Mutating a minibinder against a BadM/Rrf2 family regulator

The target is a transcriptional regulator of the BadM/Rrf2 family from Alphaproteobacteria, and the sequence used here may be a single domain of it.

Target sequence: MPVSSRLAVATHILTVMAVKGDVPIGSEDIAKRASTNAAVVRKIISMLGRSGITTSQTGAKGGTHLARAPEQITLLDVYRAVDTQEIFASPNCPPDASCPIGSQIGPVLDEVKAKATQAMEAELAAVSIAAIADKLKPLPA

The binder was a helical miniprotein of 68 residues.

Starting binder sequence: SRAMRRIVRRVLARFERKLARARGDAEIDRLMDREVARVEREVEGDLDLQIEIVHGMQRLVPRKKAAQ

A model of the two together, with the target as the first chain:
């Protein structure tokens, strides 16, 4: 499975919100600024809202804004909110198969997967939405 | 995968045929809305595929000048 677009799209959306400040912004305006479609924005925002990263209001002054300060939102938070797939697939060798190597390689690959996952998560945890938004100044909305 | 690529190609070809008949930005916007809704139903449960198709459709729409 290739790398999911969800993290990239969600990060772009959250960066737009961080640049706009505490003002709620509608899905159509977010989509324009994030170069995507409002339907995609709504789906991603639904996931971010369930994770407590964004909050939304209805009505004439409705829209979506960050529920936490941009400094408190890491790319790891975003990744966990929108991405549900494992980085590595499990080996396709059933337990108790007559394949001696195939039945034993699972735990070996699990250790490699854990280390690779930890390294990726450490890097994502080190980058905040605020840090990304700061690199875009002076690009006002 | 080959199956996902066939779905993407089929949907993009369908959209492109409808796009060729659309006249003006307003009609293109309405077509995009309708086709995005259809994609959501056709590939329900696969957000990654939905995003790929929708962004593919956006790339097919002629760009407006940035200063407009």

The site on the target combines two stretches of chain. One lies near the N-terminus, around S4 and R6, and the other runs from the loop at S35, T36 and N37 into a helix bearing V40, K43 and M47. The binder faced this surface mainly with its third helix, with some help from its second.

Every structure and outcome described here is a computer prediction, and none was measured. Each trial made one mutation in the binder and was compared with the working design, meaning the best design up to that point.

Trial 1. Q58M, in the binder's third helix, was predicted to weaken binding greatly. The glutamine had rested against target T36 and formed a hydrogen bond with the backbone of target N37. Methionine is similar in length but lacks the amide, and the variant could not be placed reliably on the target. In the starting design, that hydrogen bond may have been needed to hold this end of the helix in place.

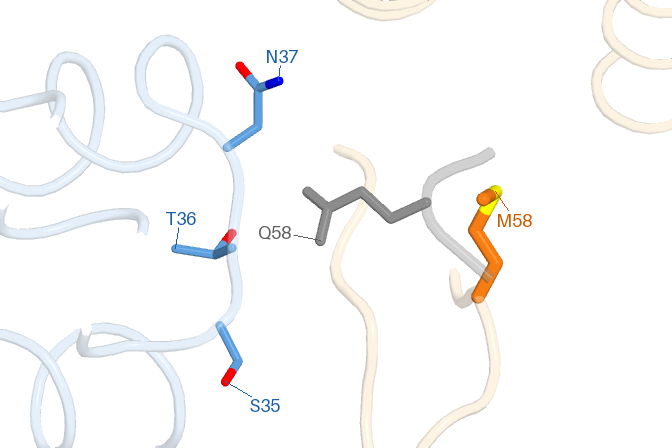
Q58M overlaid on the earlier design's pose near target S35, T36 and N37, with the old side chain in gray, the new one in orange and target residues in blue. Dashes in these pictures mark polar contacts in a single prediction; a bond that most other predictions lack is treated as absent in the text.

Trial 2. Q58A shortened the same side chain to a methyl group, and the variant ranked far lower. Again no dependable binding arrangement emerged. Alanine can neither make glutamine's hydrogen bond to the backbone of target N37 nor offer much surface to target T36, so it probably left the loop with little to hold. The starting sequence remained the working design.

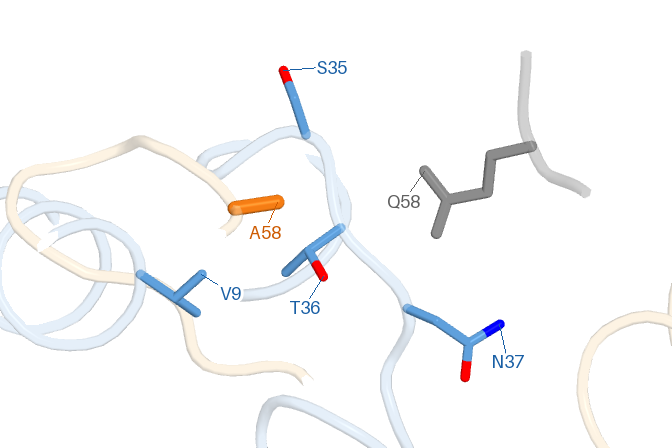
Q58A overlaid on the earlier design's pose, with target V9, S35, T36 and N37.

Trial 3. With V54I, one helical turn earlier, predicted affinity rose. Valine had packed against target N37 and V40, and isoleucine kept the same partners. Both side chains are branched and nonpolar, but isoleucine has one more carbon, which probably filled the space between the helices more snugly. A mutation can therefore help without reaching any new residue. V54I entered the working design.

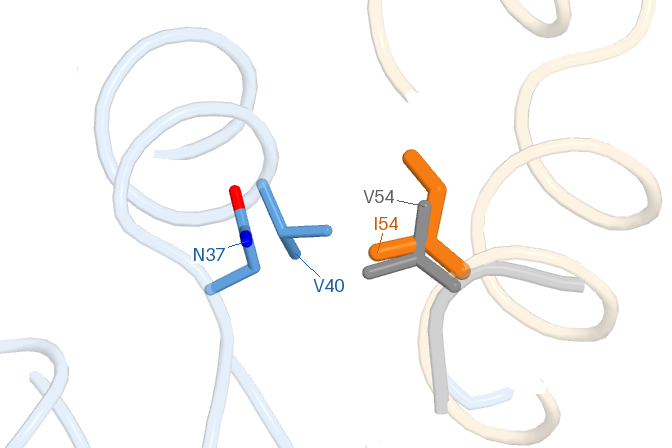
V54I beside target N37 and V40.

Trial 4. H55V, also in the third helix, gave much weaker predicted binding. Histidine had both leaned on target T36 and hydrogen-bonded to it, whereas valine touched target V40 instead, and the binder shifted. Binder L47 lost its contact with target R6, and binder D48 parted from target S4. New contacts, from binder Q50 to target K43 and from binder I51 to target R6, did not make up the loss. The histidine seemed to help set the position of the whole helix.

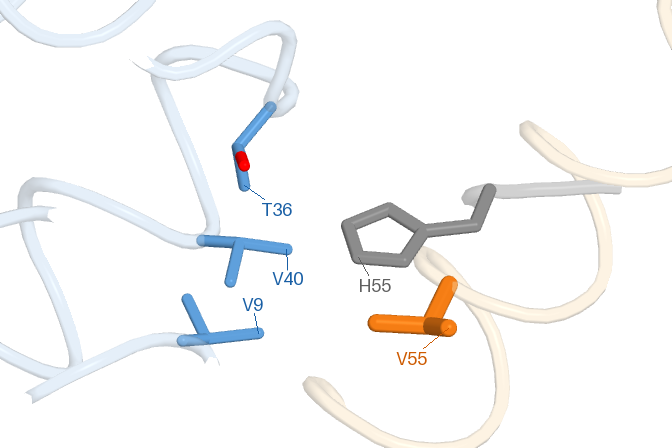
H55V with target V9, T36 and V40.

Trial 5. The next mutation was H55A, and predicted affinity fell steeply. No convincing complex was found, so there were no new contacts to inspect. Alanine is well suited to a helix, which makes damage to the binder's own fold a less likely explanation. What it shares with valine is the lack of a ring and of any side-chain group able to hydrogen-bond to target T36. The two trials could not tell which of those features mattered more.

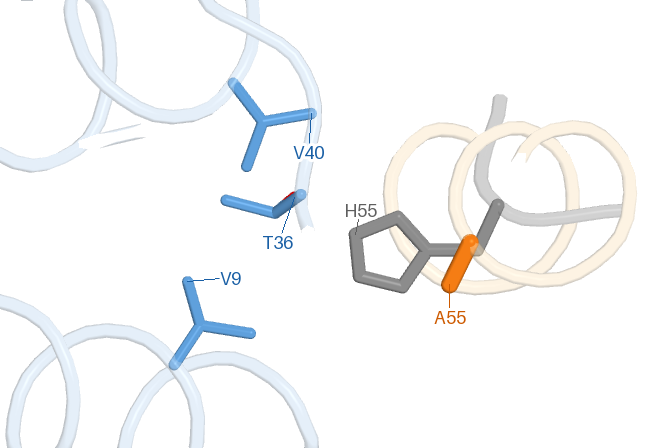
H55A with target V9, T36 and V40.

Trial 6. L47M, near the beginning of the third helix, left predicted binding about the same. The new methionine lay against target R6, K43 and M47, just as leucine had, and binder Q50 gained a hydrogen bond to target K43. Arginine and lysine have long hydrocarbon stems beneath their charged tips, and these can line a nonpolar patch. Either leucine or methionine apparently covered this one adequately, and the working design kept leucine.

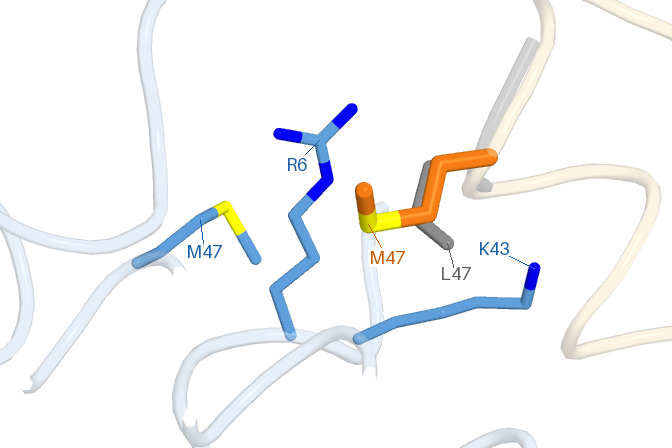
L47M in the binder among target R6, K43 and M47.

Trial 7. After E40L, in the second helix, predicted affinity was essentially unchanged. The glutamate had formed a salt bridge with target K43 and packed against it, and leucine retained only the packing. Elsewhere, binder V36 made contact with target N37, while binder D48 stopped packing on target S4 and binder Q58 lost a hydrogen bond to the backbone of target S35. The salt bridge appeared dispensable, perhaps because water competes well for charged groups at the rim of an interface. The mutation was not kept.

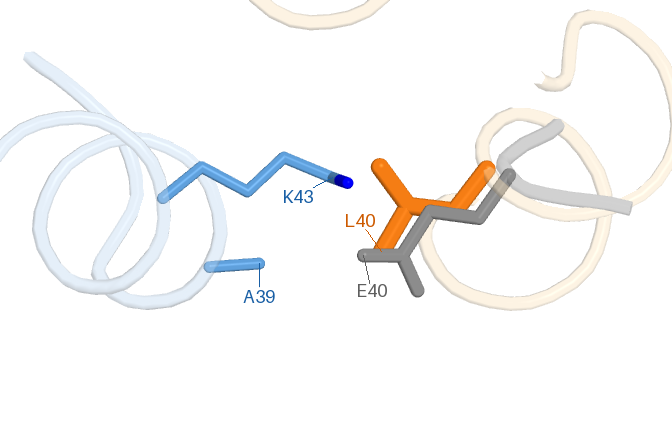
E40L next to target A39 and K43.

Trial 8. M4F put an aromatic ring into the first helix, and the variant ranked about level with the working design. Methionine had rested on target M1, while phenylalanine rested on target P2, and binder D48 lost its packing against target S4. Chain ends are often mobile, so exchanging one contact for another at the target's N-terminus may have been worth little. Methionine stayed.

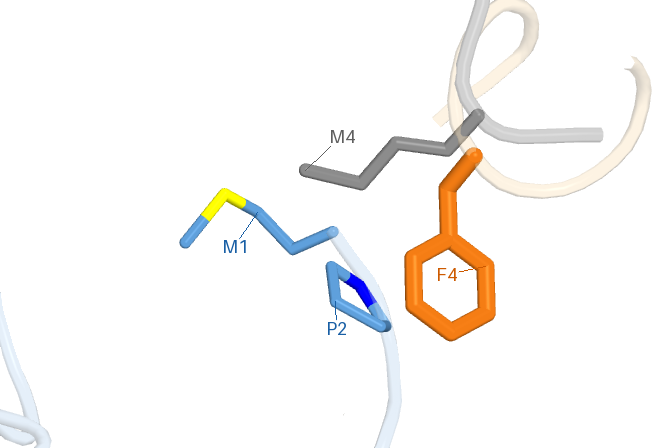
M4F near target M1 and P2.

Trial 9. D48S, back in the third helix, was predicted to weaken binding sharply. In the working design the aspartate formed a salt bridge with target R6, hydrogen-bonded to target S4 and Q85, and packed against S4 and R6 as well. Serine, shorter and uncharged, only grazed target R6 and M47. The binder moved, losing the packing of its L47 on target R6 and of its H55 on target T36, along with the bond from its Q58 to the backbone of target S35. Binder Q50 and I51 picked up contacts with target K43 and R6, respectively, but the aspartate's polar network was evidently hard to replace.

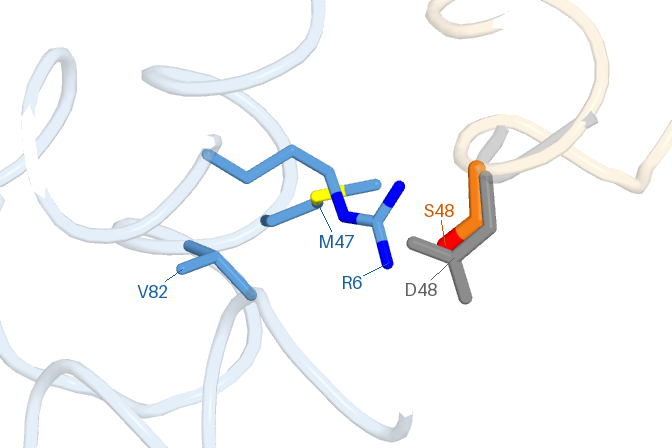
D48S with target R6, M47 and V82, the old binder superimposed on the new pose.

Trial 10. M4H returned to the first helix and made no appreciable difference to predicted affinity. Histidine gave up methionine's contact with target M1 and found no lasting partner of its own. Since methionine, phenylalanine and histidine all ranked alike, this position probably contributed little to the interface. The working design was unchanged.

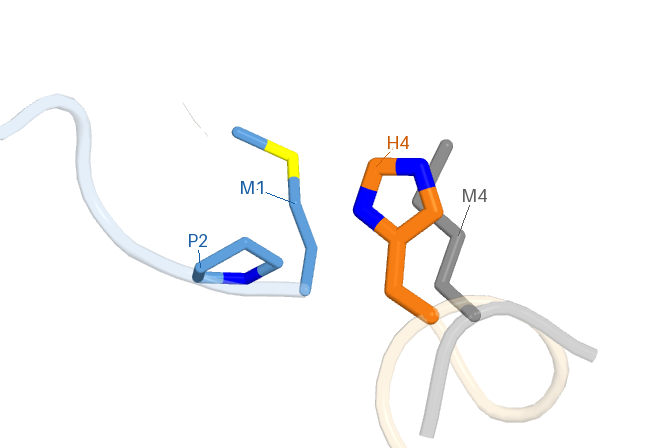
M4H near target M1 and P2.

Trial 11. With D48H, the design ranked far lower. Histidine was large enough to pack against target R6 and M47, and it hydrogen-bonded to the backbone of target V82. However, the salt bridge to target R6 and the bonds to target S4 and Q85 were gone, and the binder shifted with the same gains and losses elsewhere as under D48S. Neither a small polar residue nor a large one had stood in for aspartate, which suggested that its negative charge mattered.

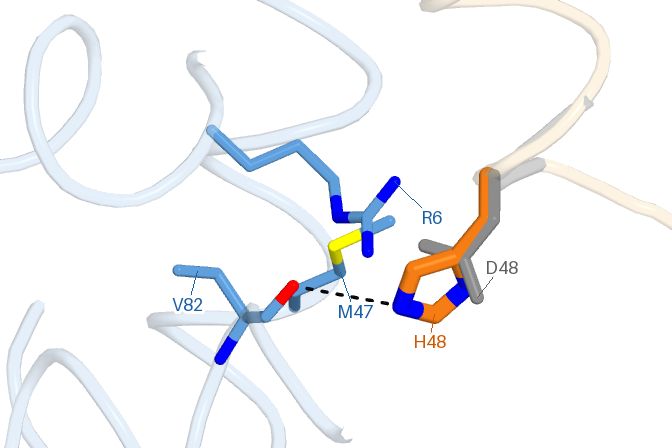
D48H with target R6, M47 and V82, the old binder superimposed on the new pose.

Trial 12. Q58M was tried again, now in the design carrying V54I, and predicted binding was stronger. Glutamine's hydrogen bonds to the backbone of target S35 and N37 gave way to methionine packing against target T36 and N37. The only sequence difference from trial 1 was the isoleucine at binder position 54, one turn away and also touching target N37. It may have steadied the helix enough for a flexible nonpolar side chain to be useful here, although the contacts did not establish this. A mutation's effect can thus reverse when a neighbor changes. Q58M joined V54I in the working design.

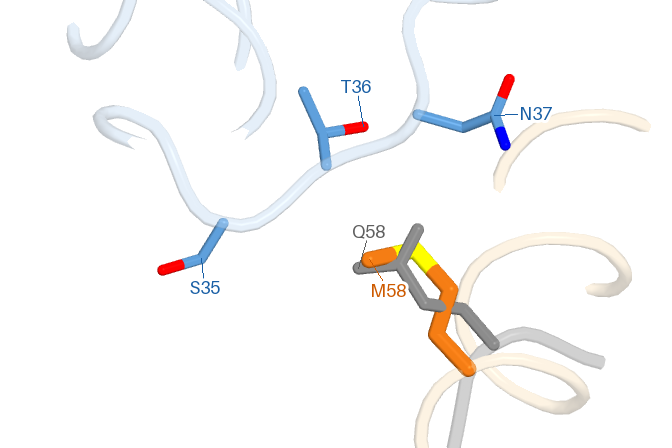
Q58M beside target S35, T36 and N37.

Trial 13. L47R introduced a positive charge into the third helix, and predicted affinity was much lower. The variant had no well-defined position on the target. Leucine had nestled among target R6, K43 and M47, so an arginine here would bring its charge close to two basic residues and a nonpolar one. Repulsion and the cost of burying a charge are likely explanations, and both fit the earlier tolerance of neutral methionine.

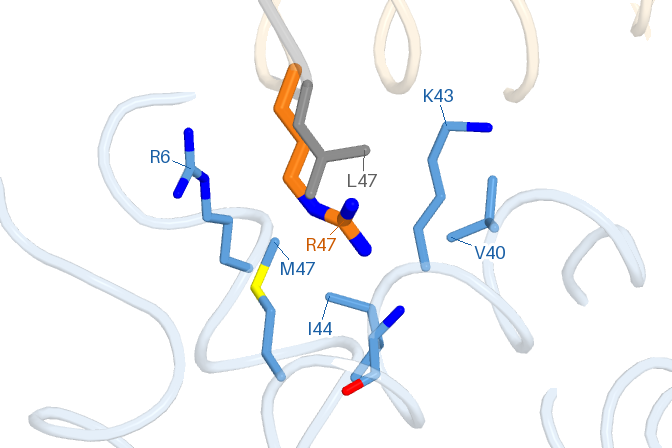
L47R overlaid on the earlier design's pose, with target R6, V40, K43, I44 and M47.

Trial 14. I54A trimmed a branched side chain to a methyl group and was predicted to weaken binding severely. Isoleucine had been seated against target N37 and V40, and without it no trustworthy complex was obtained. Alanine would probably leave a gap there. Taken with trial 3, this suggested that nonpolar volume counted at this position, with alanine too small, valine workable and isoleucine a closer fit.

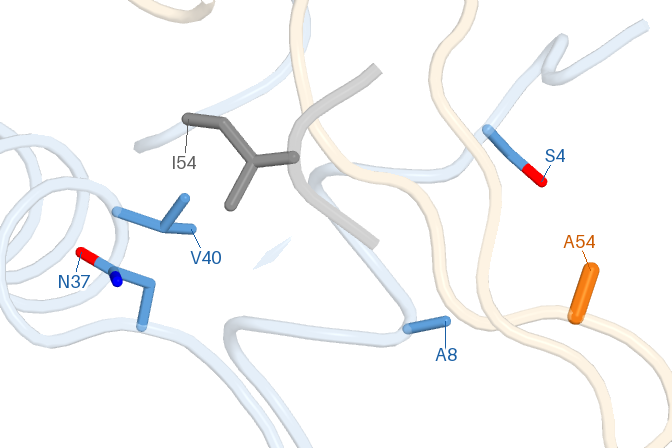
I54A overlaid on the earlier design's pose, with target S4, A8, N37 and V40.

Trial 15. E52V, another mutation in the third helix, ranked far below the working design. The glutamate had only brushed target P2, yet the variant could not be docked with any certainty. The contacts did not explain so large an effect. One possibility is that valine, which branches right beside the backbone and is less favorable in helices, disturbed the binder at this particular spot.

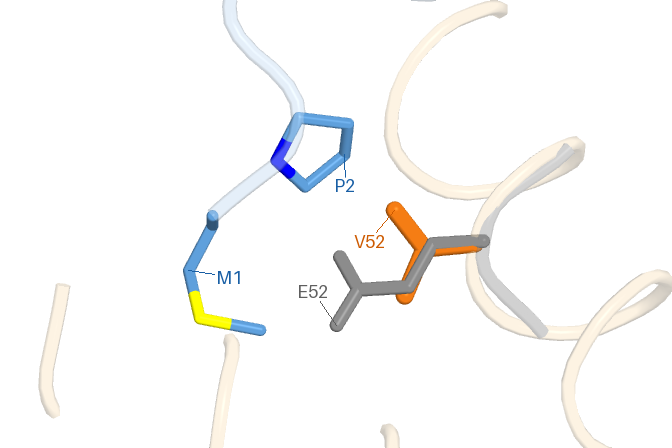
E52V overlaid on the earlier design's pose, near target M1 and P2.

Trial 16. Q50F replaced an amide in the third helix with an aromatic ring, and predicted affinity was higher. Glutamine had made only glancing contact with target K43, whereas phenylalanine packed against target A39, V40 and K43. The ring probably benefited from covering the two small nonpolar residues and the lysine's stem, a surface that glutamine had left mostly unused. Q50F was carried forward with V54I and Q58M.

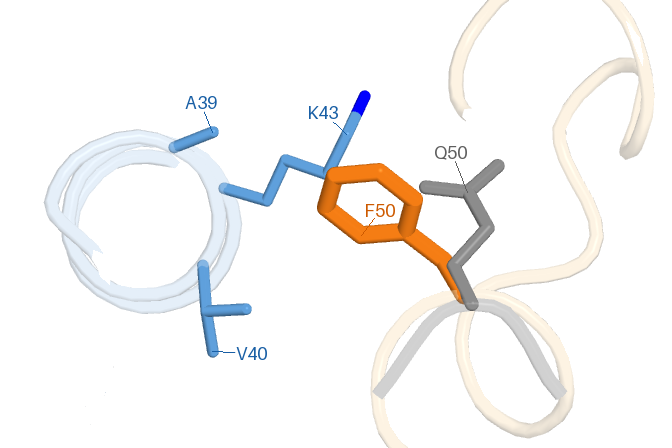
Q50F with target A39, V40 and K43.

Trial 17. With M58H, predicted binding was weaker. Histidine lay against target S35 and T36, giving up methionine's contact with target N37, and binder D48 no longer packed on target R6. The rigid ring may have followed the loop less well than methionine's flexible chain. Contact with target N37 was a feature of both glutamine and methionine in the working designs that carried them. Methionine was retained.

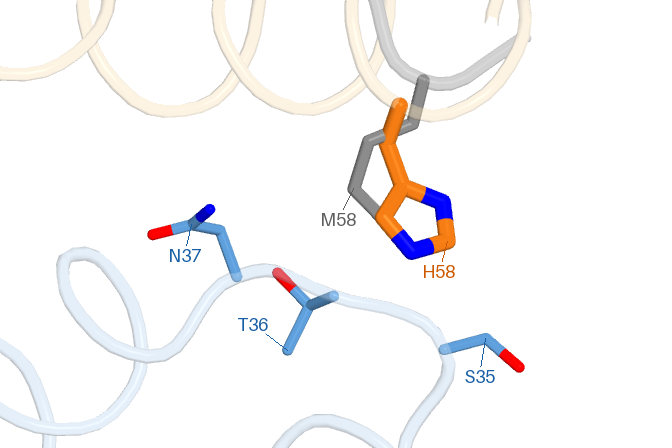
M58H beside target S35, T36 and N37.

Trial 18. E52L left predicted affinity about where it had been. In the current working design the glutamate had no persistent contact with the target, and leucine only skimmed target P2. Losing the negative charge was therefore tolerated. Leucine suits helices better than valine does, which fit the idea that E52V had caused a problem of backbone shape, though the two were tested in different working designs. Glutamate stayed.

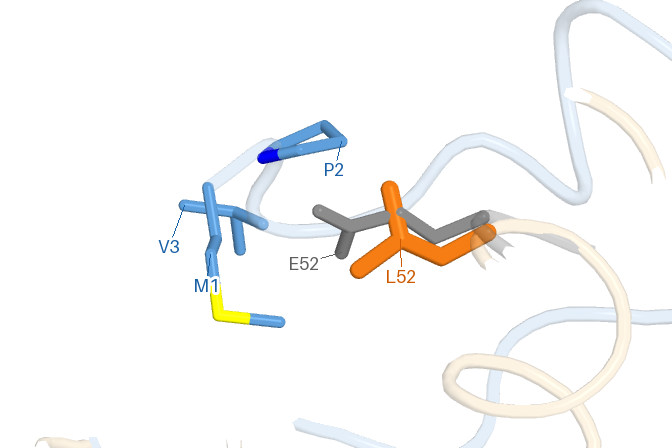
E52L near target M1, P2 and V3.

The best design overall was the one reached in trial 16, carrying Q50F, V54I and Q58M. Its predicted binding was much stronger than that of the starting design, and its interface was modelled with confidence.

Final binder sequence: SRAMRRIVRRVLARFERKLARARGDAEIDRLMDREVARVEREVEGDLDLFIEIIHGMMRLVPRKKAAQ

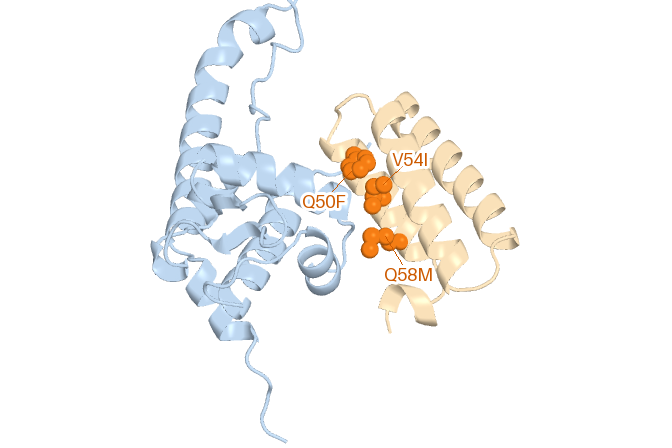
The whole final complex, with the target in pale blue, the binder in pale orange and the side chains that differ from the start as orange spheres.

For this target, the predictions favor a binder helix that combines two polar anchors with close nonpolar packing. The anchors are an aspartate at binder position 48, paired with target R6 and hydrogen-bonded to target Q85, and a histidine at position 55, bonded to target T36. Around them, they favor leucine or methionine at 47 against target R6, K43 and M47, phenylalanine at 50 over target A39, V40 and K43, and isoleucine at 54 against target N37 and V40. Methionine is preferred at 58, along target T36 and N37, but it helped only once isoleucine occupied 54. Binder I51 also packed on target R6 and V40, though it was never mutated.

The predictions argue against replacing either anchor, placing a positive charge at binder position 47, shrinking 54 or 58 to alanine, or using histidine at 58 or valine at 52. The substitutions tried at binder positions 4 and 40 changed little, so the packing along the third helix appears to offer more than the edges of the site.